Side-chain changes in a minibinder against an ApeA N-terminal domain-containing protein

The target is an ApeA N-terminal domain-containing protein from Sulfitobacter sp. EhC04.

Target sequence: MTQELFMHFDPATSQNTRRLIPGYDQLEPRRLVRMFEFSLVWQLFEGRVFQSEDVAVRIQEYWYRGLHAEIAEQTAADFHFFKHRYQDADDATHRFDILLGDRGENLRLCIQSGLADDANDHQKTRACAAVCYRLRNNLFHGRKADYGFEEQDGNFERATHFMNTCLHVLV

Starting binder sequence: RISREEARSILDRLSSIDSPESRFNAIFMQPVYDAAEEMEEEGNDDEAEELYEAIIENADIVDELA

Folding the sequences together gives this model.
């Protein structure tokens, strides 16, 4: 590996990544793929959809009003995965509390209303965006998980698909 | 191997973007690339190819971030 590559990839930063993700050294490289795909797509999603504005504010106050039916139709599987995981499953309350942590409480009602049985398409897509945001914040802040990366694998896959759909439809 | 060279190119492009967020994203990609090289050195060519291809699948996104 060339010296130029080492200058672009800081080993001290790599050590910080290992501290952010418990069990990082024991994860299969293939499972790391979903995490970096999610992280790349989030960067594009944040830049194109939120345009340097506060993401939580944009989700709660300015979430897109057009094209929700089209997005909701194409992301139905993503929505049903999050609804099951964070509302309908036996352990959903515990998982939802972990998703929000101590810094995501301001998004509780937004997500709950969008995962409810009577949610409209605007509410559903807004809730999915809020879940993606909480997943990103938990990842970047090195939140210690009581569950391993394997329980998060579906989250990253579904979130990545939802964000890509939004990028395709809205941008 | 062509897939290794392509994956290397994508990692280099992501790492060269003048953005802290893109450099942070490269931190996740570098270990995947390093593991693929190790698998290749061990003769596990099919497994190495899967990891290189996973990196390559992100080429369009990396180009858009540039």
């Amino acid at each position: 590996m060339t010296q130029e590559l080492f200058m672009h990839f800081d080993p001290a930063t790599s050590q910080n990544t290992r501290r952010l993700i418990p069990g990082y050294d024991q994860l299969e490289p293939r499972r790391l793929v979903r995490m970096f795909e999610f992280s790349l797509v989030w960067q594009l999603f944040e830049g194109r959809v939120f345009q340097s504005e506060d993401v939580a504010v944009r989700i709660q106050e300015y979430w897109y009003r057009g094209l929700h039916a089209e997005i909701a139709e194409q992301t139905a599987a993503d929505f049903h995965f999050f609804k099951h995981r964070y509302q309908d499953a036996d352990d959903a309350t515990h998982r939802f509390d972990i998703l929000l942590g101590d810094r995501g409480e301001n998004l509780r009602l937004c997500i709950q209303s969008g995962l409810a049985d009577d949610a409209n398409d605007h509410q559903k897509t807004r809730a999915c965006a809020a879940v993606c945001y909480r997943l990103r914040n938990n990842l970047f802040h090195g939140r210690k998980a009581d569950y391993g990366f394997e329980e998060q694998d579906g989250n990253f896959e579904r979130a990545t698909h939802f964000m890509n759909t939004c990028l395709h439809v809205l941008v | 191997r062509i897939s290794r060279e392509e994956a290397r190119s994508i990692l280099d492009r992501l790492s060269s973007i003048d953005s802290p967020e893109s450099r942070f994203n490269a931190i996740f990609m570098q270990p995947v690339y390093d593991a693929a090289e190790e698998m290749e050195e061990e003769g596990n060519d099919d497994e190495a190819e899967e990891l290189y291809e996973a990196i390559i699948e992100n080429a369009d996104i990396v180009d858009e971030l540039a």

All structures and effects on binding described here are computed, not measured.

Step 1. E21F is predicted to bind worse than the starting design, which remains the reference. Glu21, in the binder's second helix, rests against target Gln43, whereas the variant has no reliable pose. A bulky ring unable to form ordinary hydrogen bonds may suit this polar neighbour poorly.

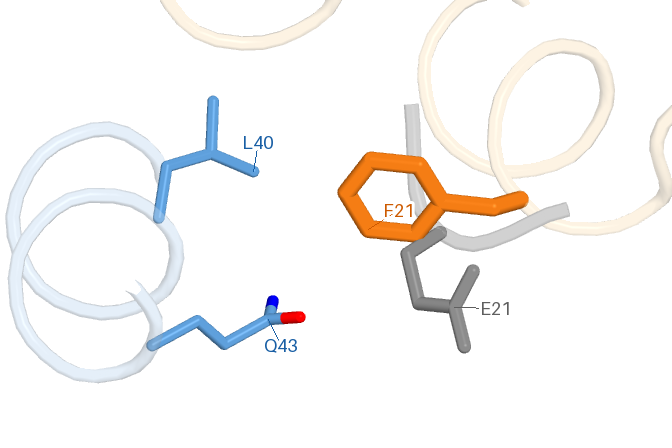
E21F beside target Leu40 and Gln43, with the old side chain gray, the new one orange and target residues blue. Here and below, any dashes link polar atoms that lie close in one sampled model; only those that persist from model to model count as bonds in the text.

Step 2. N25F underperforms in silico and is dropped. Binder Asn25, also in helix 2, hydrogen-bonds to target Ser39 and lies against Leu40. Phenylalanine cannot make that bond and needs more room, either of which could explain why the variant's placement is uncertain.

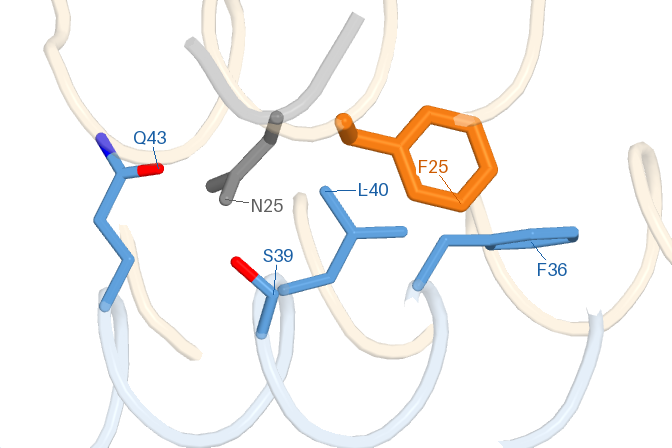
N25F overlaid on the earlier pose, near target Phe36, Ser39, Leu40 and Gln43.

Step 3. E21Q+E47F is predicted to improve binding and becomes the reference. Binder Gln21 keeps the contact with target Gln43 and adds a hydrogen bond to Arg136. In helix 3, Glu47 only grazes target Arg30, while Phe47 lays its ring against both Pro29 and Arg30, side chains that offer nonpolar surface. The pose also shifts, and the gain cannot be assigned to either change alone.

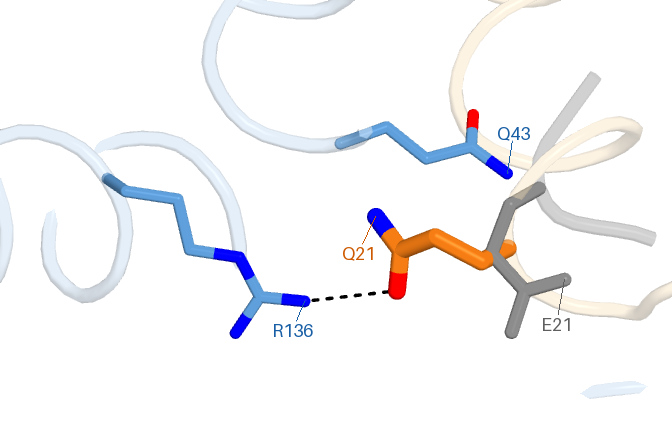
E21Q with target Gln43 and Arg136.

Step 4. With Q21N+L51Y, predicted binding is greatly reduced, and the pair is discarded. No dependable pose emerges. Asparagine may be too short to reach target Arg136 as Gln21 does, or tyrosine too large for the spot where Leu51, in helix 3, meets target Pro29.

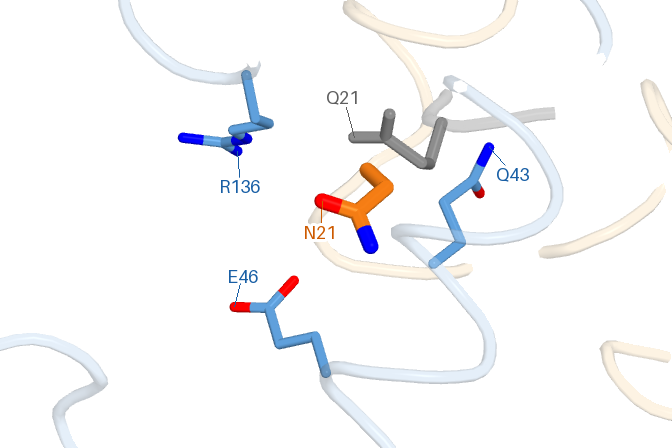
Q21N with target Gln43, Glu46 and Arg136.

Step 5. S15A is predicted to impair binding, so serine stays. Ser15, in helix 1, brushes target Phe9; alanine has no lasting contact with the target, and binder Ile55 loses touch with target Phe36. These modest differences do not clearly explain the result.

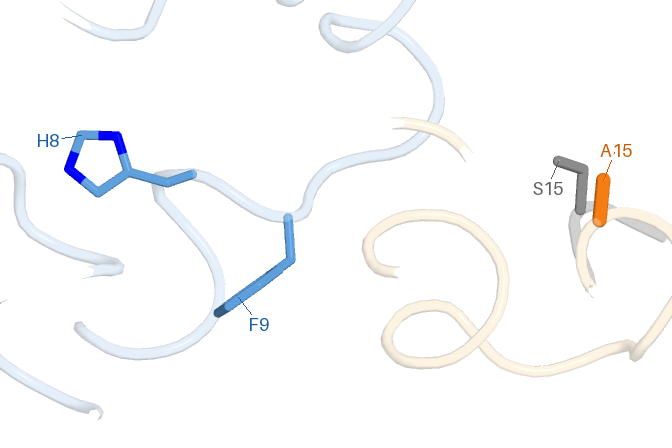
S15A near target His8 and Phe9.

Step 6. R23N is predicted to be very damaging and is set aside. Arg23, in helix 2, has only a glancing contact with target Phe6, too little to explain why the variant lacks a convincing pose. Asparagine removes a positive charge and favors helices less than arginine does, so the cost may lie within the binder.

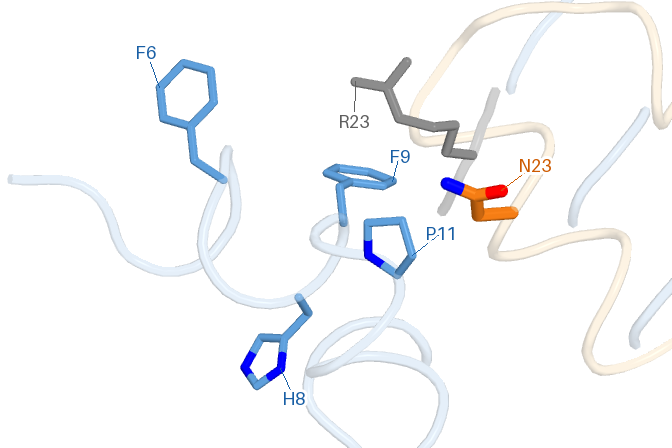
R23N near target Phe6, His8, Phe9 and Pro11.

Step 7. V62R underperforms badly in silico, leaving the reference unchanged. Val62, in helix 3, sits just within reach of target Leu40. A long, charged side chain is plausibly a poor match for this hydrophobic spot, and the variant cannot be placed with confidence.

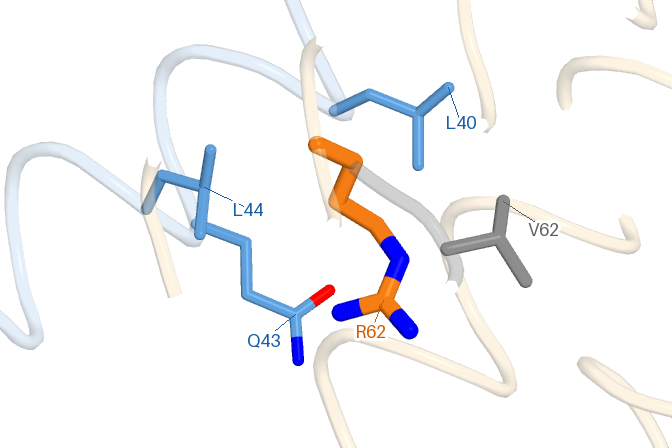
V62R overlaid on the earlier pose, near target Leu40, Gln43 and Leu44.

Step 8. S15T+I61M is predicted to bind much worse and is not kept. Ile61, in helix 3, nestles against target Leu40 and Leu44, and flexible methionine may fill that space less snugly. Threonine adds a branch at binder position 15, near target Phe9. Without a settled pose, neither change can be singled out.

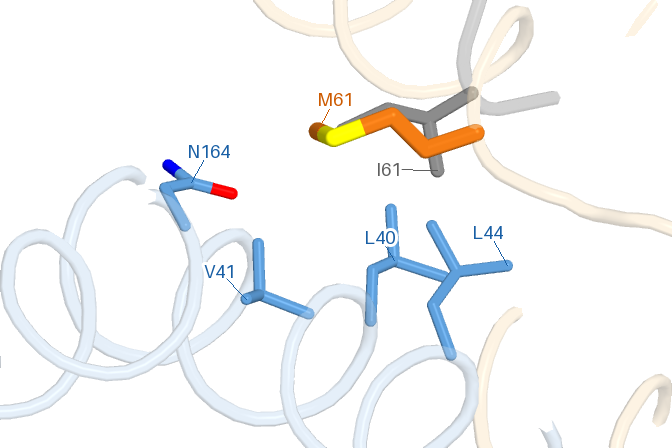
I61M among target Leu40, Val41, Leu44 and Asn164.

Step 9. Predicted binding is reduced by Q21D+A54S, and the reference stands. Aspartate could in principle pair with target Arg136, but it is shorter than Gln21 and charged. Serine introduces a hydroxyl where Ala54, in helix 3, touches the nonpolar target Val33. Either might account for the uncertain pose.

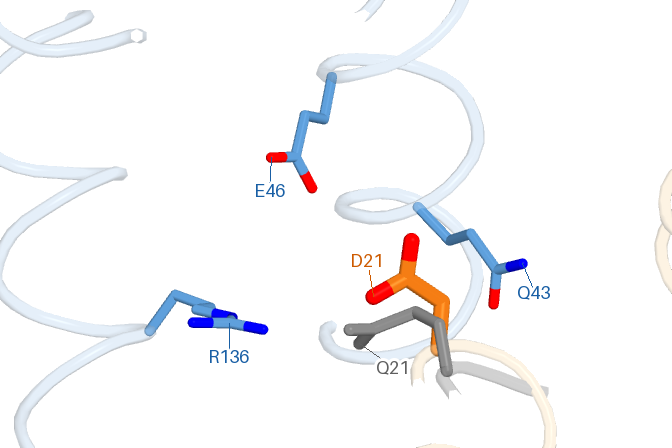
Q21D with target Gln43, Glu46 and Arg136.

Step 10. Q21R+V32S is predicted to impair binding severely and is abandoned. Arginine replaces the binder's hydrogen-bond partner for target Arg136 with a like charge. Serine makes a small polar site of binder Val32, which in helix 2 meets target Leu32, Val33 and Phe36. Both are plausible liabilities, and no firm pose is found.

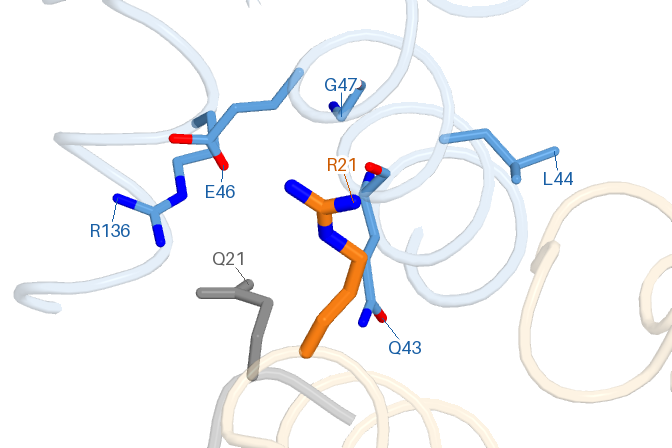
Q21R overlaid on the earlier pose, near target Gln43, Glu46 and Arg136.

Step 11. I27F+V62F is predicted to bind far worse, so neither change survives. Binder Ile27, in helix 2, lies against target Thr17 and Leu20, while Val62 skims target Leu40. Both sites stay hydrophobic, yet the pose becomes unreliable, suggesting that at least one cannot accommodate a ring.

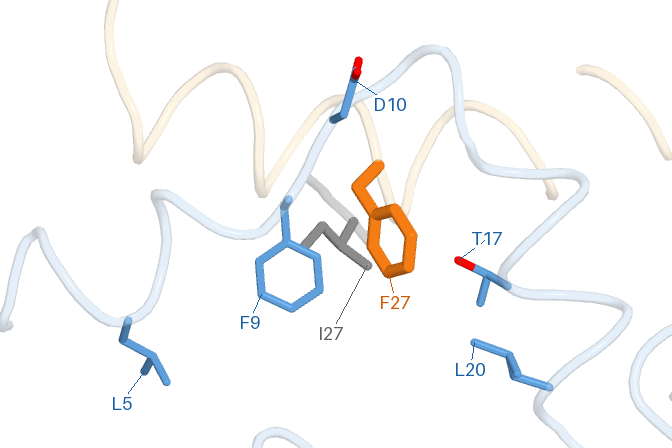
I27F near target Phe9, Thr17 and Leu20.

Step 12. N25Q is predicted to be highly damaging and is rejected. In the reference, binder Asn25 hydrogen-bonds to target Ser39 and Gln43 while touching Leu40. Glutamine carries the same amide one carbon farther out, yet yields no credible pose. Taken with N25F, this suggests that the site needs a short side chain as well as suitable chemistry.

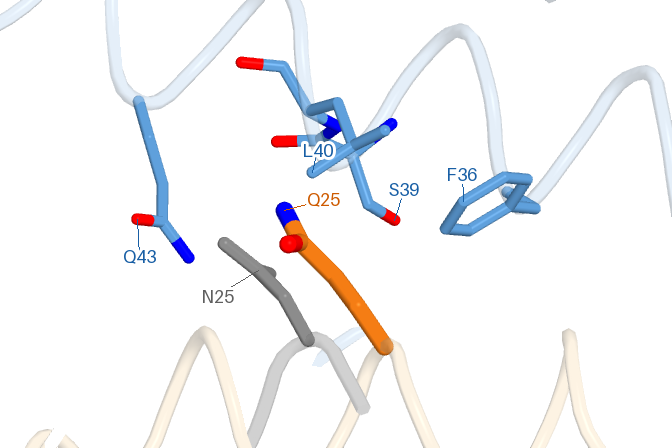
N25Q with target Phe36, Ser39, Leu40 and Gln43.

Step 13. R23K+P31M outperforms the reference by a wide margin in silico and replaces it. Lys23 keeps the positive charge but has no steady target contact. Met31, in helix 2, retains proline's contacts with target Tyr24 and Leu32 and extends to Arg18. Elsewhere, binder Asn25 gains a hydrogen bond to the backbone of target Ser39, and Asn58 meets target Phe36. Binder Val32 and Ile55 lose that ring, and Ile27 loses target Thr17. Methionine's reach and the removal of a proline from a helix are attractive explanations, but the two changes are not tested separately.

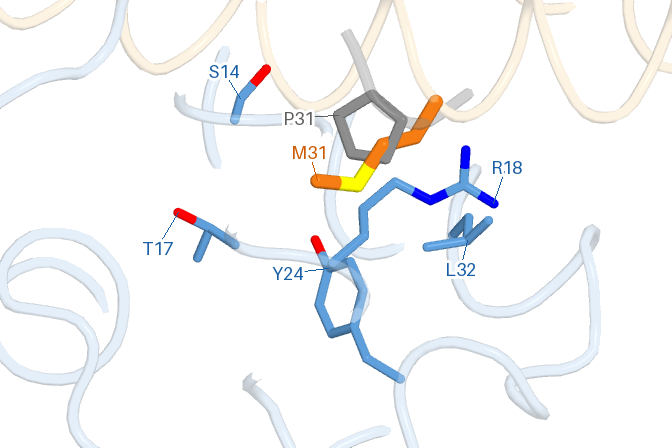
P31M with target Thr17, Arg18, Tyr24 and Leu32.

Step 14. F28V is predicted to be tolerated, with about the same binding, and is not adopted. Binder Phe28, in helix 2, touches target Tyr24, Met35, Phe36 and Leu139; valine keeps only Met35 and Phe36. The ring's additional contacts apparently contribute little on balance.

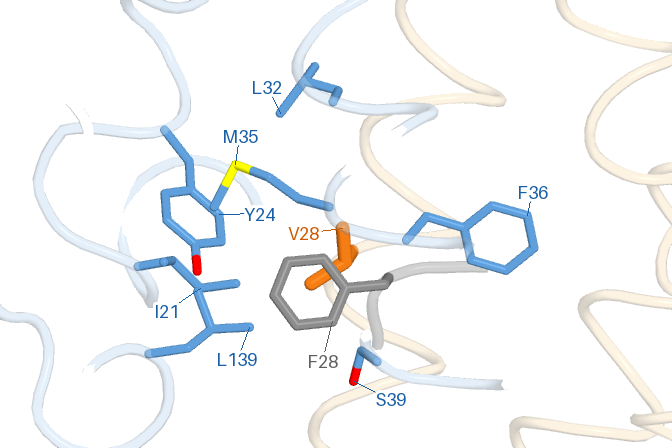
F28V with target Tyr24, Met35, Phe36 and Leu139.

Step 15. M29W+M31V sharply reduces predicted binding and is not carried forward. Binder Met29, in helix 2, faces target Phe36, which tryptophan may crowd. Valine probably cannot span target Arg18, Tyr24 and Leu32 as Met31 does. The variant has no trustworthy pose to distinguish these possibilities.

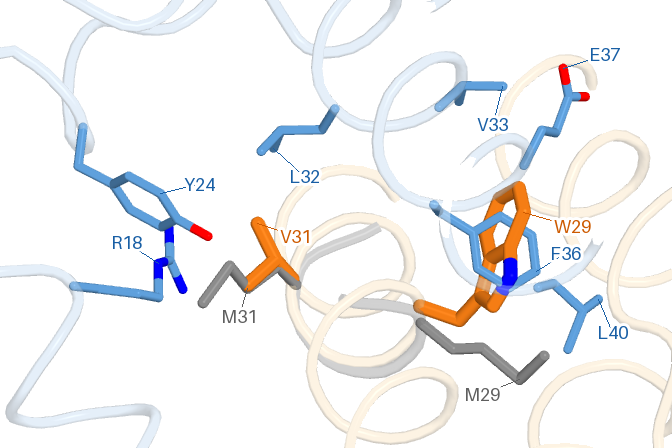
M29W+M31V overlaid on the earlier pose, near target Arg18, Tyr24, Leu32 and Phe36.

Step 16. M29A is predicted to be advantageous and becomes the reference. Binder Ala29 still touches target Phe36, so the contacts alone do not explain the gain. A methyl group may be all that this ring leaves room for, and alanine strongly favors a helix. That reading is consistent with the tryptophan-containing variant of step 15.

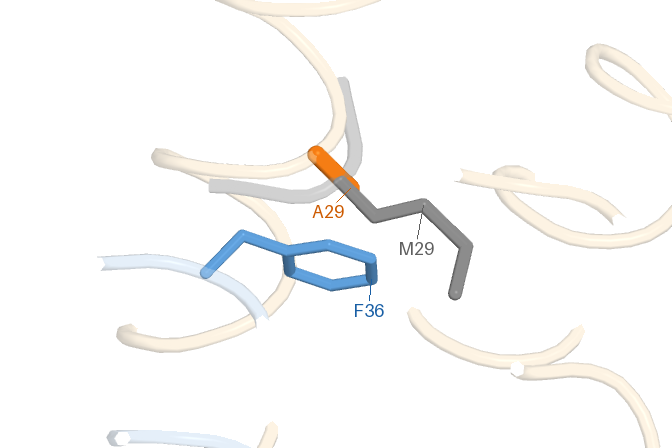
M29A beside target Phe36.

Step 17. S22D+L51D is predicted to bind much worse and is discarded. Binder Ser22, in helix 2, hydrogen-bonds to target Gln43, and Leu51 covers target Pro29. Aspartate could disturb the geometry of the first contact and places a charge at the nonpolar second one. The pose is uncertain, and the responsibility may be shared.

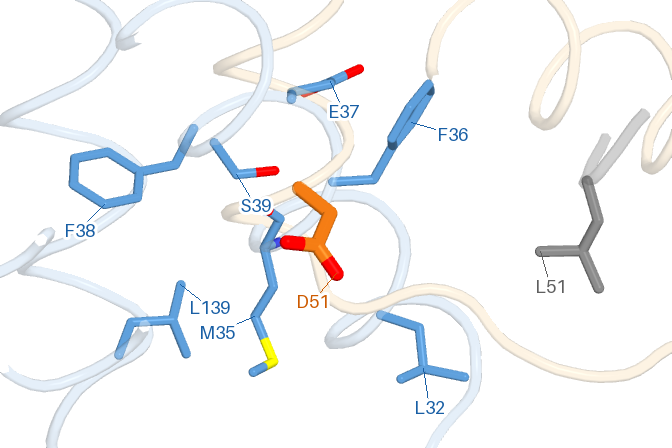
L51D overlaid on the earlier pose, with target Leu32, Met35, Phe36 and Glu37 among the residues drawn.

Step 18. L65Y underperforms in silico, so leucine stays near the end of helix 3. Tyrosine keeps the contacts with target Gln43 and Leu44 and hydrogen-bonds to the Leu44 backbone. Farther away, the hydrogen bond to the target Ser39 backbone passes from binder Asn25 to Gln21, Phe28 trades target Tyr24 for Ile21, and Met31 loses target Arg18. The local gain seems to be outweighed by this rearrangement.

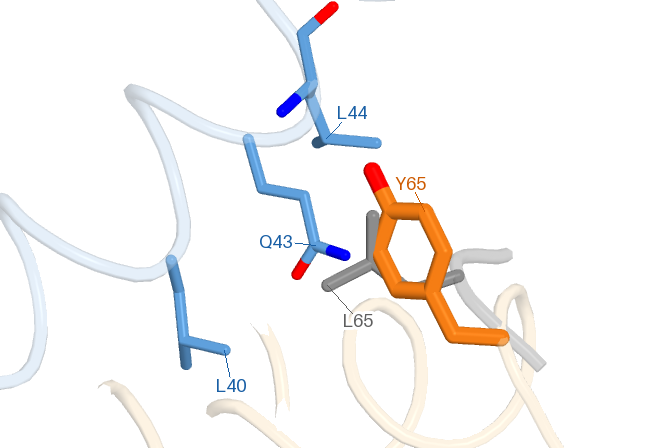
L65Y with target Leu40, Gln43 and Leu44.

Step 19. F28L is predicted to bind better and is kept. Like valine in step 14, binder Leu28 touches target Met35 and Phe36 and gives up Tyr24 and Leu139. Binder Gln21 also gains a hydrogen bond to target Ser39. A medium-sized aliphatic side chain may let the helix seat more favorably, although the comparison with valine is imperfect because Ala29 is now present.

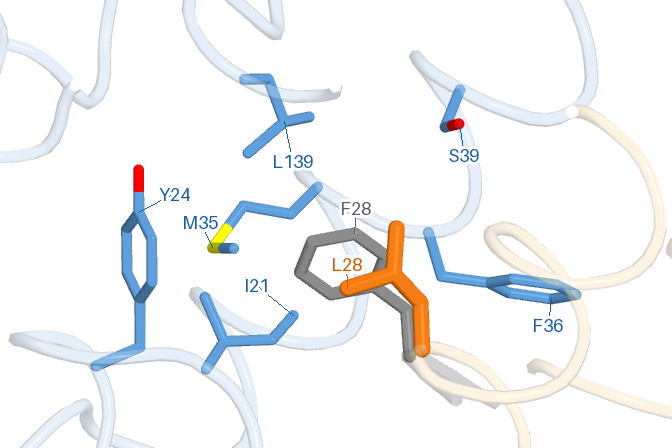
F28L with target Tyr24, Met35, Phe36 and Leu139.

The best design is that of step 19, carrying E21Q+R23K+F28L+M29A+P31M+E47F. It has a confidently modelled interface and is predicted to bind far better than the starting design.

Final binder sequence: RISREEARSILDRLSSIDSPQSKFNAILAQMVYDAAEEMEEEGNDDFAEELYEAIIENADIVDELA

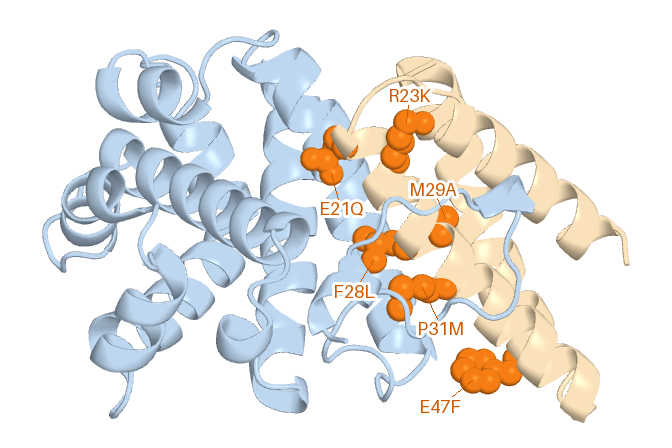
The final complex, with the target pale blue, the binder pale orange and side chains that differ from the start shown as orange spheres.

Against this target, the predictions favor nonpolar side chains of well-matched size along binder helices 2 and 3. Around target Met35 and Phe36, they favor leucine at binder position 28 and alanine at 29. Binder Met31 reaches target Tyr24 and Leu32, Val32 and Ala54 meet target Val33, and Phe47 and Leu51 cover target Pro29. Target Leu40 and Leu44 are met by the binder's aliphatic Leu14, Ile61, Val62 and Leu65. Support for many of these choices comes only from paired changes or from contacts.

At target Ser39, Gln43 and Arg136, the predictions favor neutral hydrogen-bonding groups: binder Gln21, Ser22 and especially Asn25, where even glutamine fares poorly. They also favor keeping serine at binder position 15 and a long, basic side chain at 23, for reasons the contacts leave unclear. Binder Glu50 and Glu64 form salt bridges with target Arg30 and Arg48, while Glu57 sits near the like-charged target Glu37; none of these is varied.

The predictions generally disfavor extra aromatic bulk at existing contacts, charged or polar groups on the hydrophobic surface, and altered side-chain length at the hydrogen-bonding positions. More contacts are no guarantee of better predicted binding: at binder positions 28 and 29, smaller side chains are preferred to the original ones.